Q: What is the starting design, and how does it sit? I have a 94-residue minibinder against a DUF3104 domain-containing protein from an unclassified Synechococcus.

Target: MHESRGKEMAIQPGSFVSLRSKPNGTYQVLNVDPASDHVWLRRWPLRRSSNPTFTAPLADLEHCEAA

Binder: SYKLEVKRVNDTELVKAIKDALKLKAQVNVVLLDAPADSDLKKYFDKNHGMIAIESVDGDKLKAKNLASGKTFTLKKDDLKGGDFEVIIRKKLQ

The predicted pose of the binder on its target:
Amino acid sequence: MHESRGKEMAIQPGSFVSLRSKPNGTYQVLNVDPASDHVWLRRWPLRRSSNPTFTAPLADLEHCEAA
Amino acid sequence: SYKLEVKRVNDTELVKAIKDALKLKAQVNVVLLDAPADSDLKKYFDKNHGMIAIESVDGDKLKAKNLASGKTFTLKKDDLKGGDFEVIIRKKLQ
Repeated sequence: MHESRGKEMAIQPGSFVSLRSKPNGTYQVLNVDPASDHVWLRRWPLRRSSNPTFTAPLADLEHCEAA
Repeated sequence: SYKLEVKRVNDTELVKAIKDALKLKAQVNVVLLDAPADSDLKKYFDKNHGMIAIESVDGDKLKAKNLASGKTFTLKKDDLKGGDFEVIIRKKLQ
């Protein structure tokens, strides 16, 4: 159970994440704000209509693969 | 902290939107929303990740980096033809 966590992959713009509080969704990182420990996200995959942005605490994020 | 703006643009609007954002010292990322079936645009944006960072603009050339692969490349304005894009403008506030 030690796969990849030792690498400590950074969450950065373009990264894909899920939320620990709501694990059923996938989101793309738009920006990382280290001063507030918050990350800007939007849902993935993208829709042509609207892809609203929101923020989440960095602690709530888990790195995941895009579909 | 940051100010974030996300703008949707077509191929004829993209370069100006990038230049305007760079003049404001913002960091600029781009996502491909759609492209013609015969377009080479999809290879630059990798269908699974879709985001590039713009490093500079020189005339009609964009120097960019695919954020998933780390590969750098150059796009010309003509390469953008037919694409629809999302421009993500990230400006660090003091």

A: All structures and effects on binding here are computed, so they are plausible estimates rather than measurements. The binder presents a face of strands. Its L4 rests against target L30, N31 and W40, its M51 and L67 cover target P13, and its E86 forms a salt bridge with target R42. This is our initial reference, the design to beat.

Q: Binder L4 lies on that largely hydrophobic patch. What does L4F do?

A: The variant ranks worse, with no reliable placement on the target. The aromatic ring may be too bulky for the site.

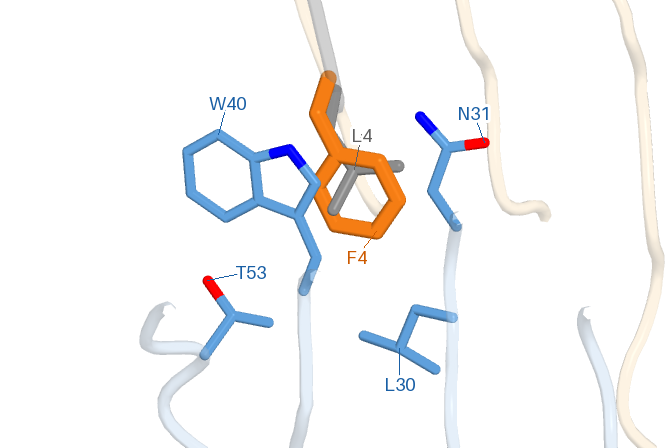
L4F with target L30, N31, W40 and T53; the old side chain is gray, the new one orange and the target blue. Throughout, dashed lines are the polar contacts of just the one model drawn; the text goes by what most predictions agree on, which may be fewer bonds.

Q: What about V31I? That valine only grazes target Q28, R42 and L46.

A: Predicted binding is greatly improved, making this the reference. I31 brushes target Q28, L30 and R42, and the pose shifts. Binder Y2 gains target P34, binder Q27 hydrogen-bonds to target N31, binder M51 trades target Q28 for L30, and binder L4 loses target N31. The extra methylene probably helps by reseating the whole face.

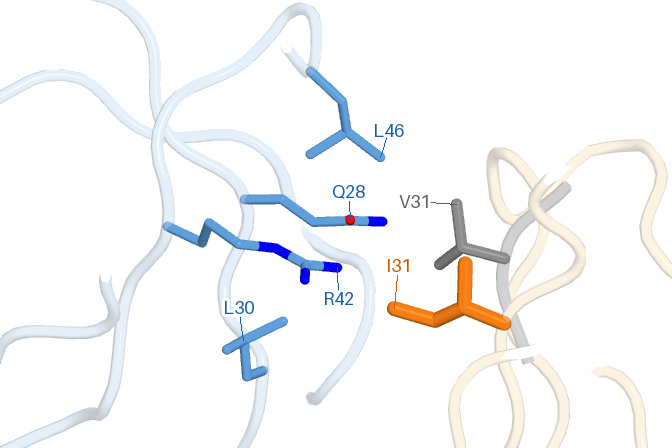
V31I with target Q28, L30, R42 and L46.

Q: And Q27N, D46G and E86D together? Q27 bonds to target N31, D46 has no lasting contact, and E86 pairs with target R42.

A: This ranks better, and all three carry forward. The shorter N27 and D86 keep their partners, binder N29 gains a hydrogen bond to the target L30 backbone, and binder R8 approaches the likewise positive target R42. Shorter side chains may allow a closer fit, though no single substitution can be credited.

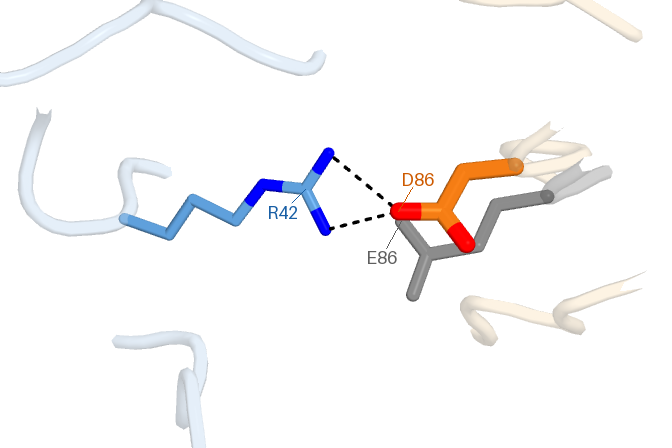
E86D with target R42.

Q: Binder L4 now meets target L30, W40 and T53. How does L4V fare?

A: Predicted binding is sharply reduced, and the docking becomes uncertain. Valine is hydrophobic too, but presumably lacks the reach.

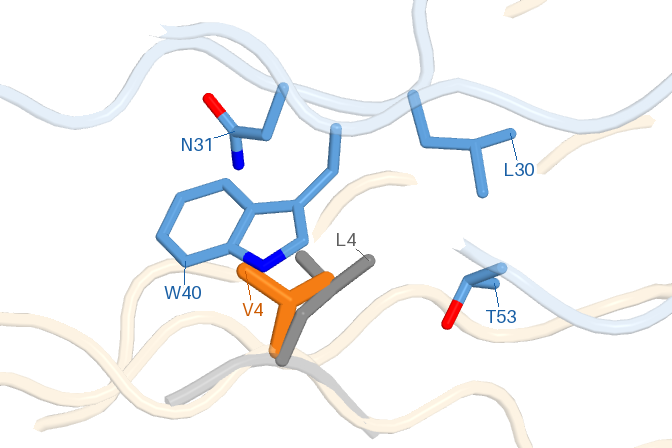
L4V overlaid on the earlier pose, with target L30, N31, W40 and T53.

Q: What does N27M do, at the hydrogen bond to target N31?

A: It ranks far worse, without a dependable pose. Methionine cannot replace the amide's hydrogen bonding, which may explain the loss.

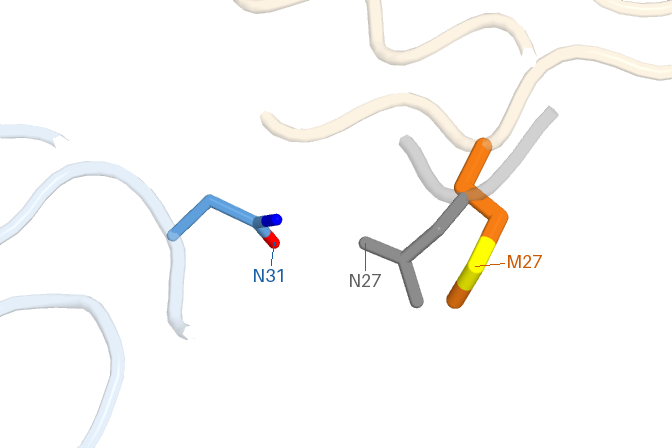
N27M with target N31.

Q: Suppose L4K, on the target's L30 and W40 patch, comes with D86N, at the bridge to target R42?

A: Predicted binding is greatly reduced, and no clear arrangement emerges. Putting charge on a hydrophobic patch and neutralizing a salt bridge could each be costly.

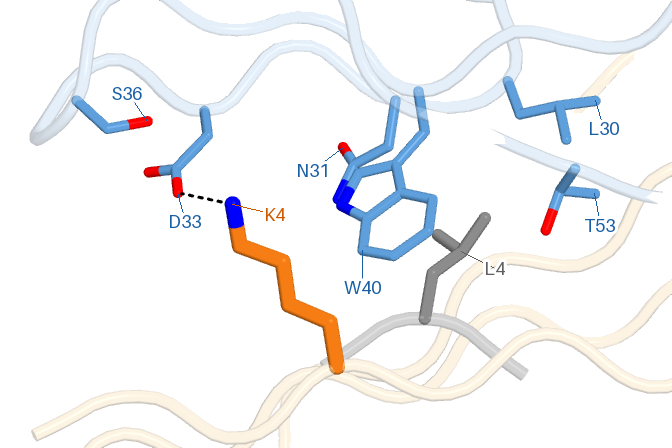
L4K with target L30, N31, D33, S36, W40 and T53.

Q: What about L4V on that patch plus L33R, whose leucine skims target L46?

A: The pair ranks far worse and cannot be placed reliably. L4V does that alone, so this says little about L33R.

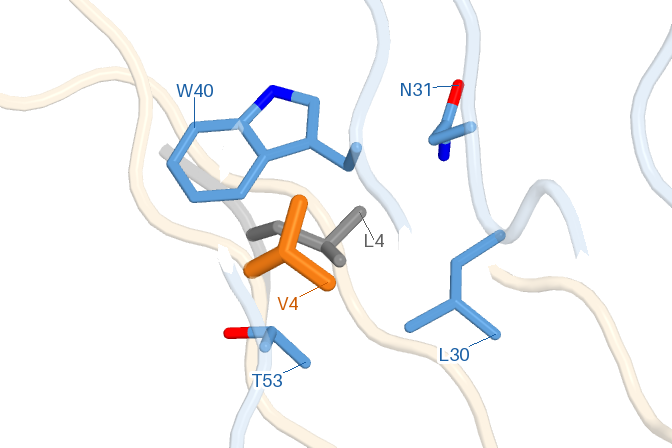
L4V with target L30, N31, W40 and T53.

Q: Binder V6 lightly contacts target L30, R42 and T53. What happens with V6K?

A: There is a large reduction in predicted binding. K6 hydrogen-bonds to the target N51 backbone but sits near target R42, which binder R8 no longer approaches. Repulsion between the lysine and the target arginine probably outweighs the new bond.

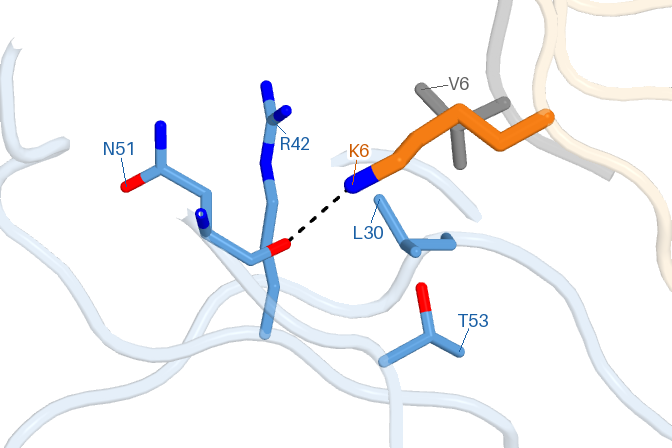
V6K with target L30, R42, N51 and T53.

Q: And N27F with L67A? N27 bonds to target N31, while L67 covers target P13 and bonds through its backbone to target Q12.

A: This ranks much worse, leaving the pose in doubt. Either the missing amide or the reduced hydrophobic cover could be responsible.

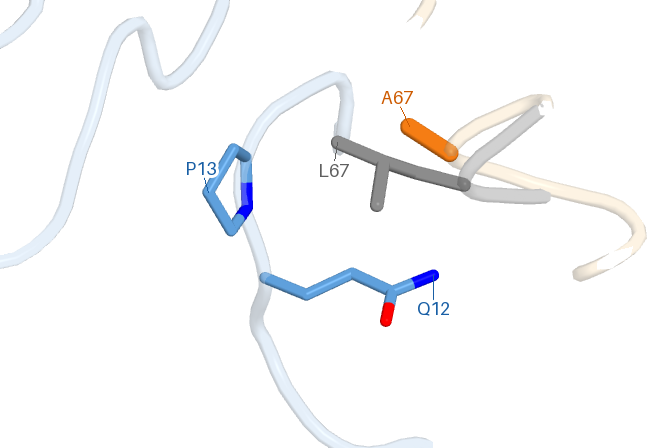
L67A overlaid on the earlier pose, with target Q12 and P13.

Q: How about L33V with R90E? L33 grazes target L46. R90 lies against target N31, P34 and W40, hydrogen-bonding to N31 and the V32 backbone.

A: Predicted binding falls steeply, with no trustworthy docking. Glutamate lacks arginine's reach and hydrogen-bond donors, making R90E the likelier cause, though it is not isolated.

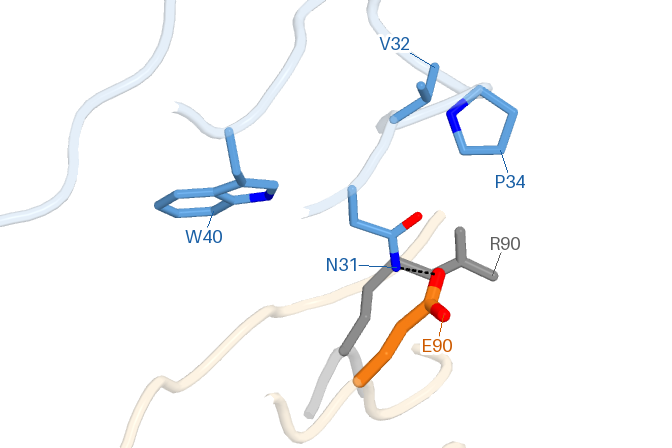
R90E with target N31, V32, P34 and W40.

Q: What of L4Q with M51F? L4 touches target L30, W40 and T53, and M51 touches target P13, G14 and L30.

A: The variant ranks far worse and finds no convincing pose. Glutamine may be too polar, or phenylalanine too rigid where a flexible methionine fits.

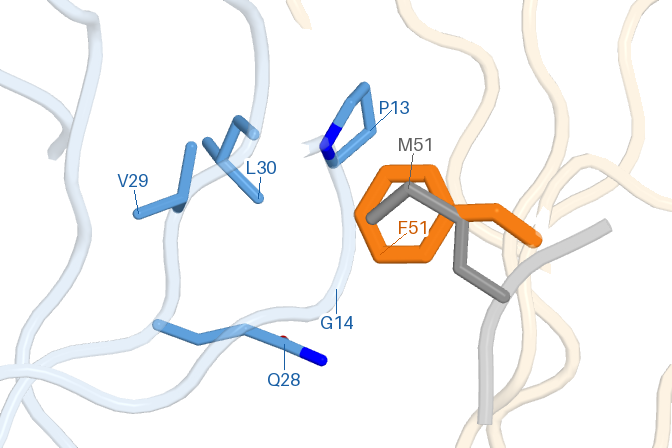
M51F with target P13, G14, Q28, V29 and L30.

Q: And L4G, at the same contact with target L30, W40 and T53?

A: Predicted binding is heavily reduced, and the placement is unresolved. With no side chain, glycine presumably leaves the patch uncovered, and it may also loosen the strand.

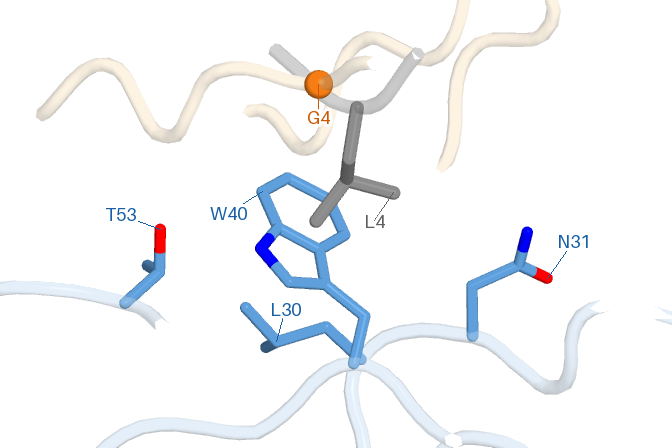
L4G with target L30, N31, W40 and T53.

Q: What do H49R and L67S do? H49 leans on target W44 and bonds through its backbone to target Q28; L67 engages target Q12 and P13.

A: Together they rank far worse. R49 lies against target F16 and W44 without the backbone bond, S67 merely brushes target Q12, and binder N29 loses its bond to target L30. The lost bonds and proline packing probably outweigh the new aromatic contact.

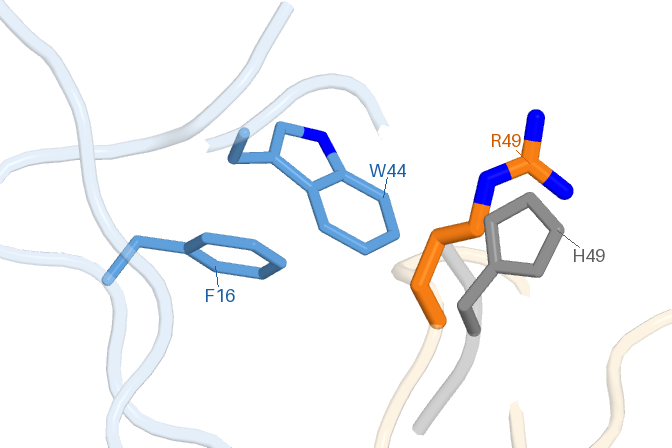
H49R with target F16 and W44.

Q: How does Y2L fare with L33A? Y2 rests on target P34, A35 and W40, and L33 just reaches target L46.

A: Predicted binding is much reduced. L2 meets target D33 and W40, while binder A33 has no stable contact. Binder R90 loses target P34, and binder R8 leaves target R42. Losing the tyrosine's broad ring along the target loop may matter, though L33A could contribute.

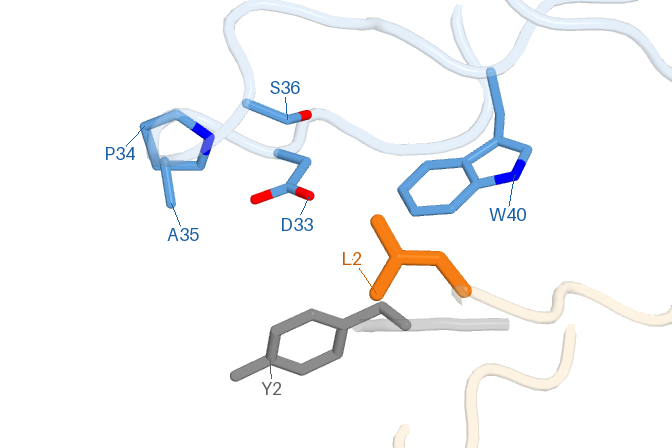
Y2L with target D33, P34, A35, S36 and W40.

Q: And K3I with V6I? K3 grazes target W40, and V6 grazes target L30, R42 and T53.

A: That ranks far worse, with no credible placement. Such light contacts do not explain so large a loss.

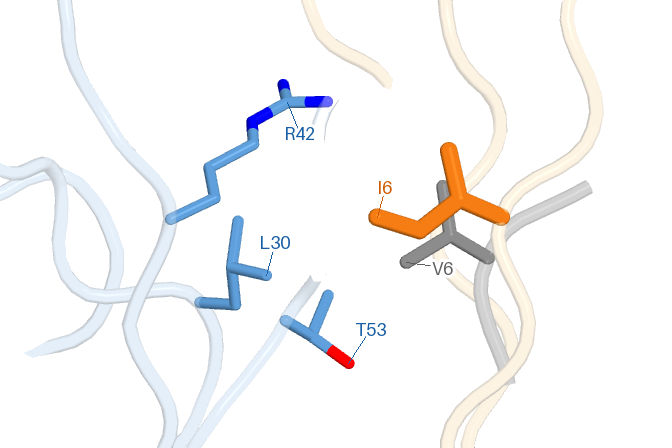
V6I with target L30, R42 and T53.

Q: What does L4Q do by itself, against target L30, W40 and T53?

A: It strongly reduces predicted binding and leaves the docking uncertain, so the earlier loss does not require M51F. A polar amide seems poorly matched to this patch.

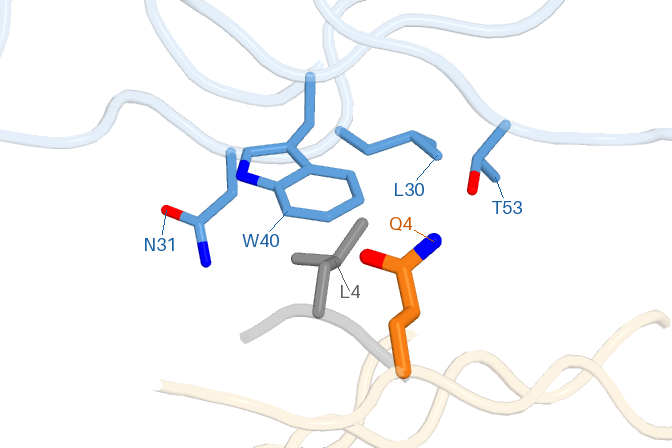
L4Q with target L30, N31, W40 and T53.

Q: Neither binder K47 nor E55 contacts the target consistently. What about K47R with E55L?

A: Predicted binding is improved, and this becomes the reference. R47 lies against target F16 and hydrogen-bonds to the target A67 backbone, while binder H49 gains target L46. L55 still has no regular partner. Arginine's flat, bond-donating tip plausibly explains the gain, but E55L may share in it.

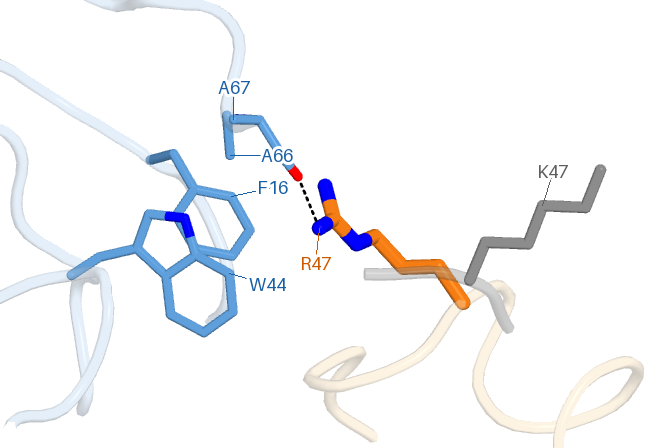
K47R with target F16, W44, A66 and A67.

Q: What happens with K3F, where the lysine skims target W40?

A: Predicted binding is essentially unchanged, so the reference keeps K3. F3 also only brushes that tryptophan, probably because its side chain points away from the interface.

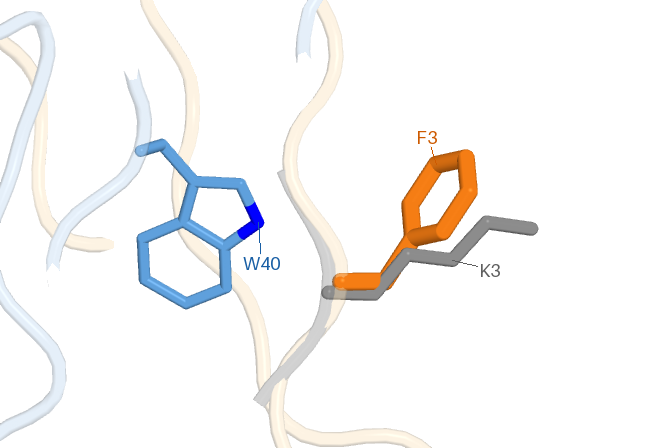
K3F with target W40.

Q: And L67N with R90E? L67 engages target Q12 and P13, and R90 engages target N31, V32, P34 and W40.

A: The combination ranks far worse and has no reliable pose. It probably sacrifices both hydrophobic cover and arginine's hydrogen bonds, in unknown proportions.

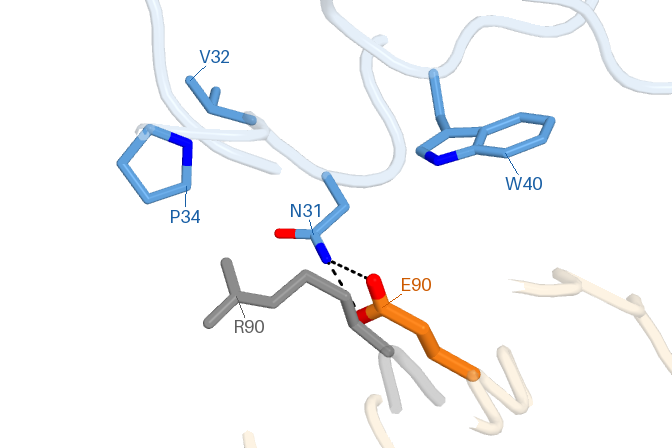
R90E with target N31, V32, P34 and W40.

Q: Which design is best overall?

A: The one carrying Q27N, V31I, D46G, K47R, E55L and E86D. It ranks far better than the start, and its interface is predicted with confidence.

Its sequence is: SYKLEVKRVNDTELVKAIKDALKLKANVNVILLDAPADSDLKKYFGRNHGMIAILSVDGDKLKAKNLASGKTFTLKKDDLKGGDFDVIIRKKLQ

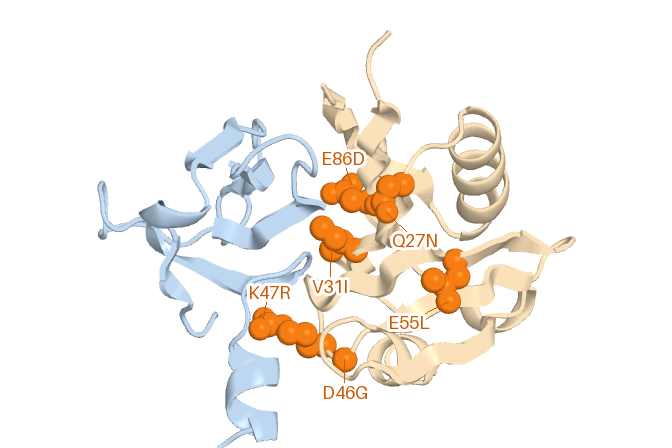
The final complex, with the target pale blue, the binder pale orange and side chains that differ from the start as orange spheres.

Q: So what does this target want from a binder?

A: The predictions favor closely fitted hydrophobic cover over target L30 and W40, supplied by binder Y2, L4, M51 and I88, with binder L67 on target P13. Leucine at position 4 is the clearest preference, since aromatic, smaller and polar replacements each rank worse alone. Isoleucine at 31 is strongly favored over valine, apparently for how it seats the binder.

Around that core, they favor hydrogen bonds from binder N27, N29 and R90 to the target stretch from L30 to V32, and an acid at binder 86 facing target R42. Binder R47 and H49 add flat side chains against target F16 and W44. Among these, only position 27 has a substitution of its own; the rest are inferred from contacts or combined changes.

They argue against lysine at binder 6 beside target R42, against methionine in place of the amide at binder 27, and, less directly, against an acid at binder 90 or a small or polar residue at binder 67.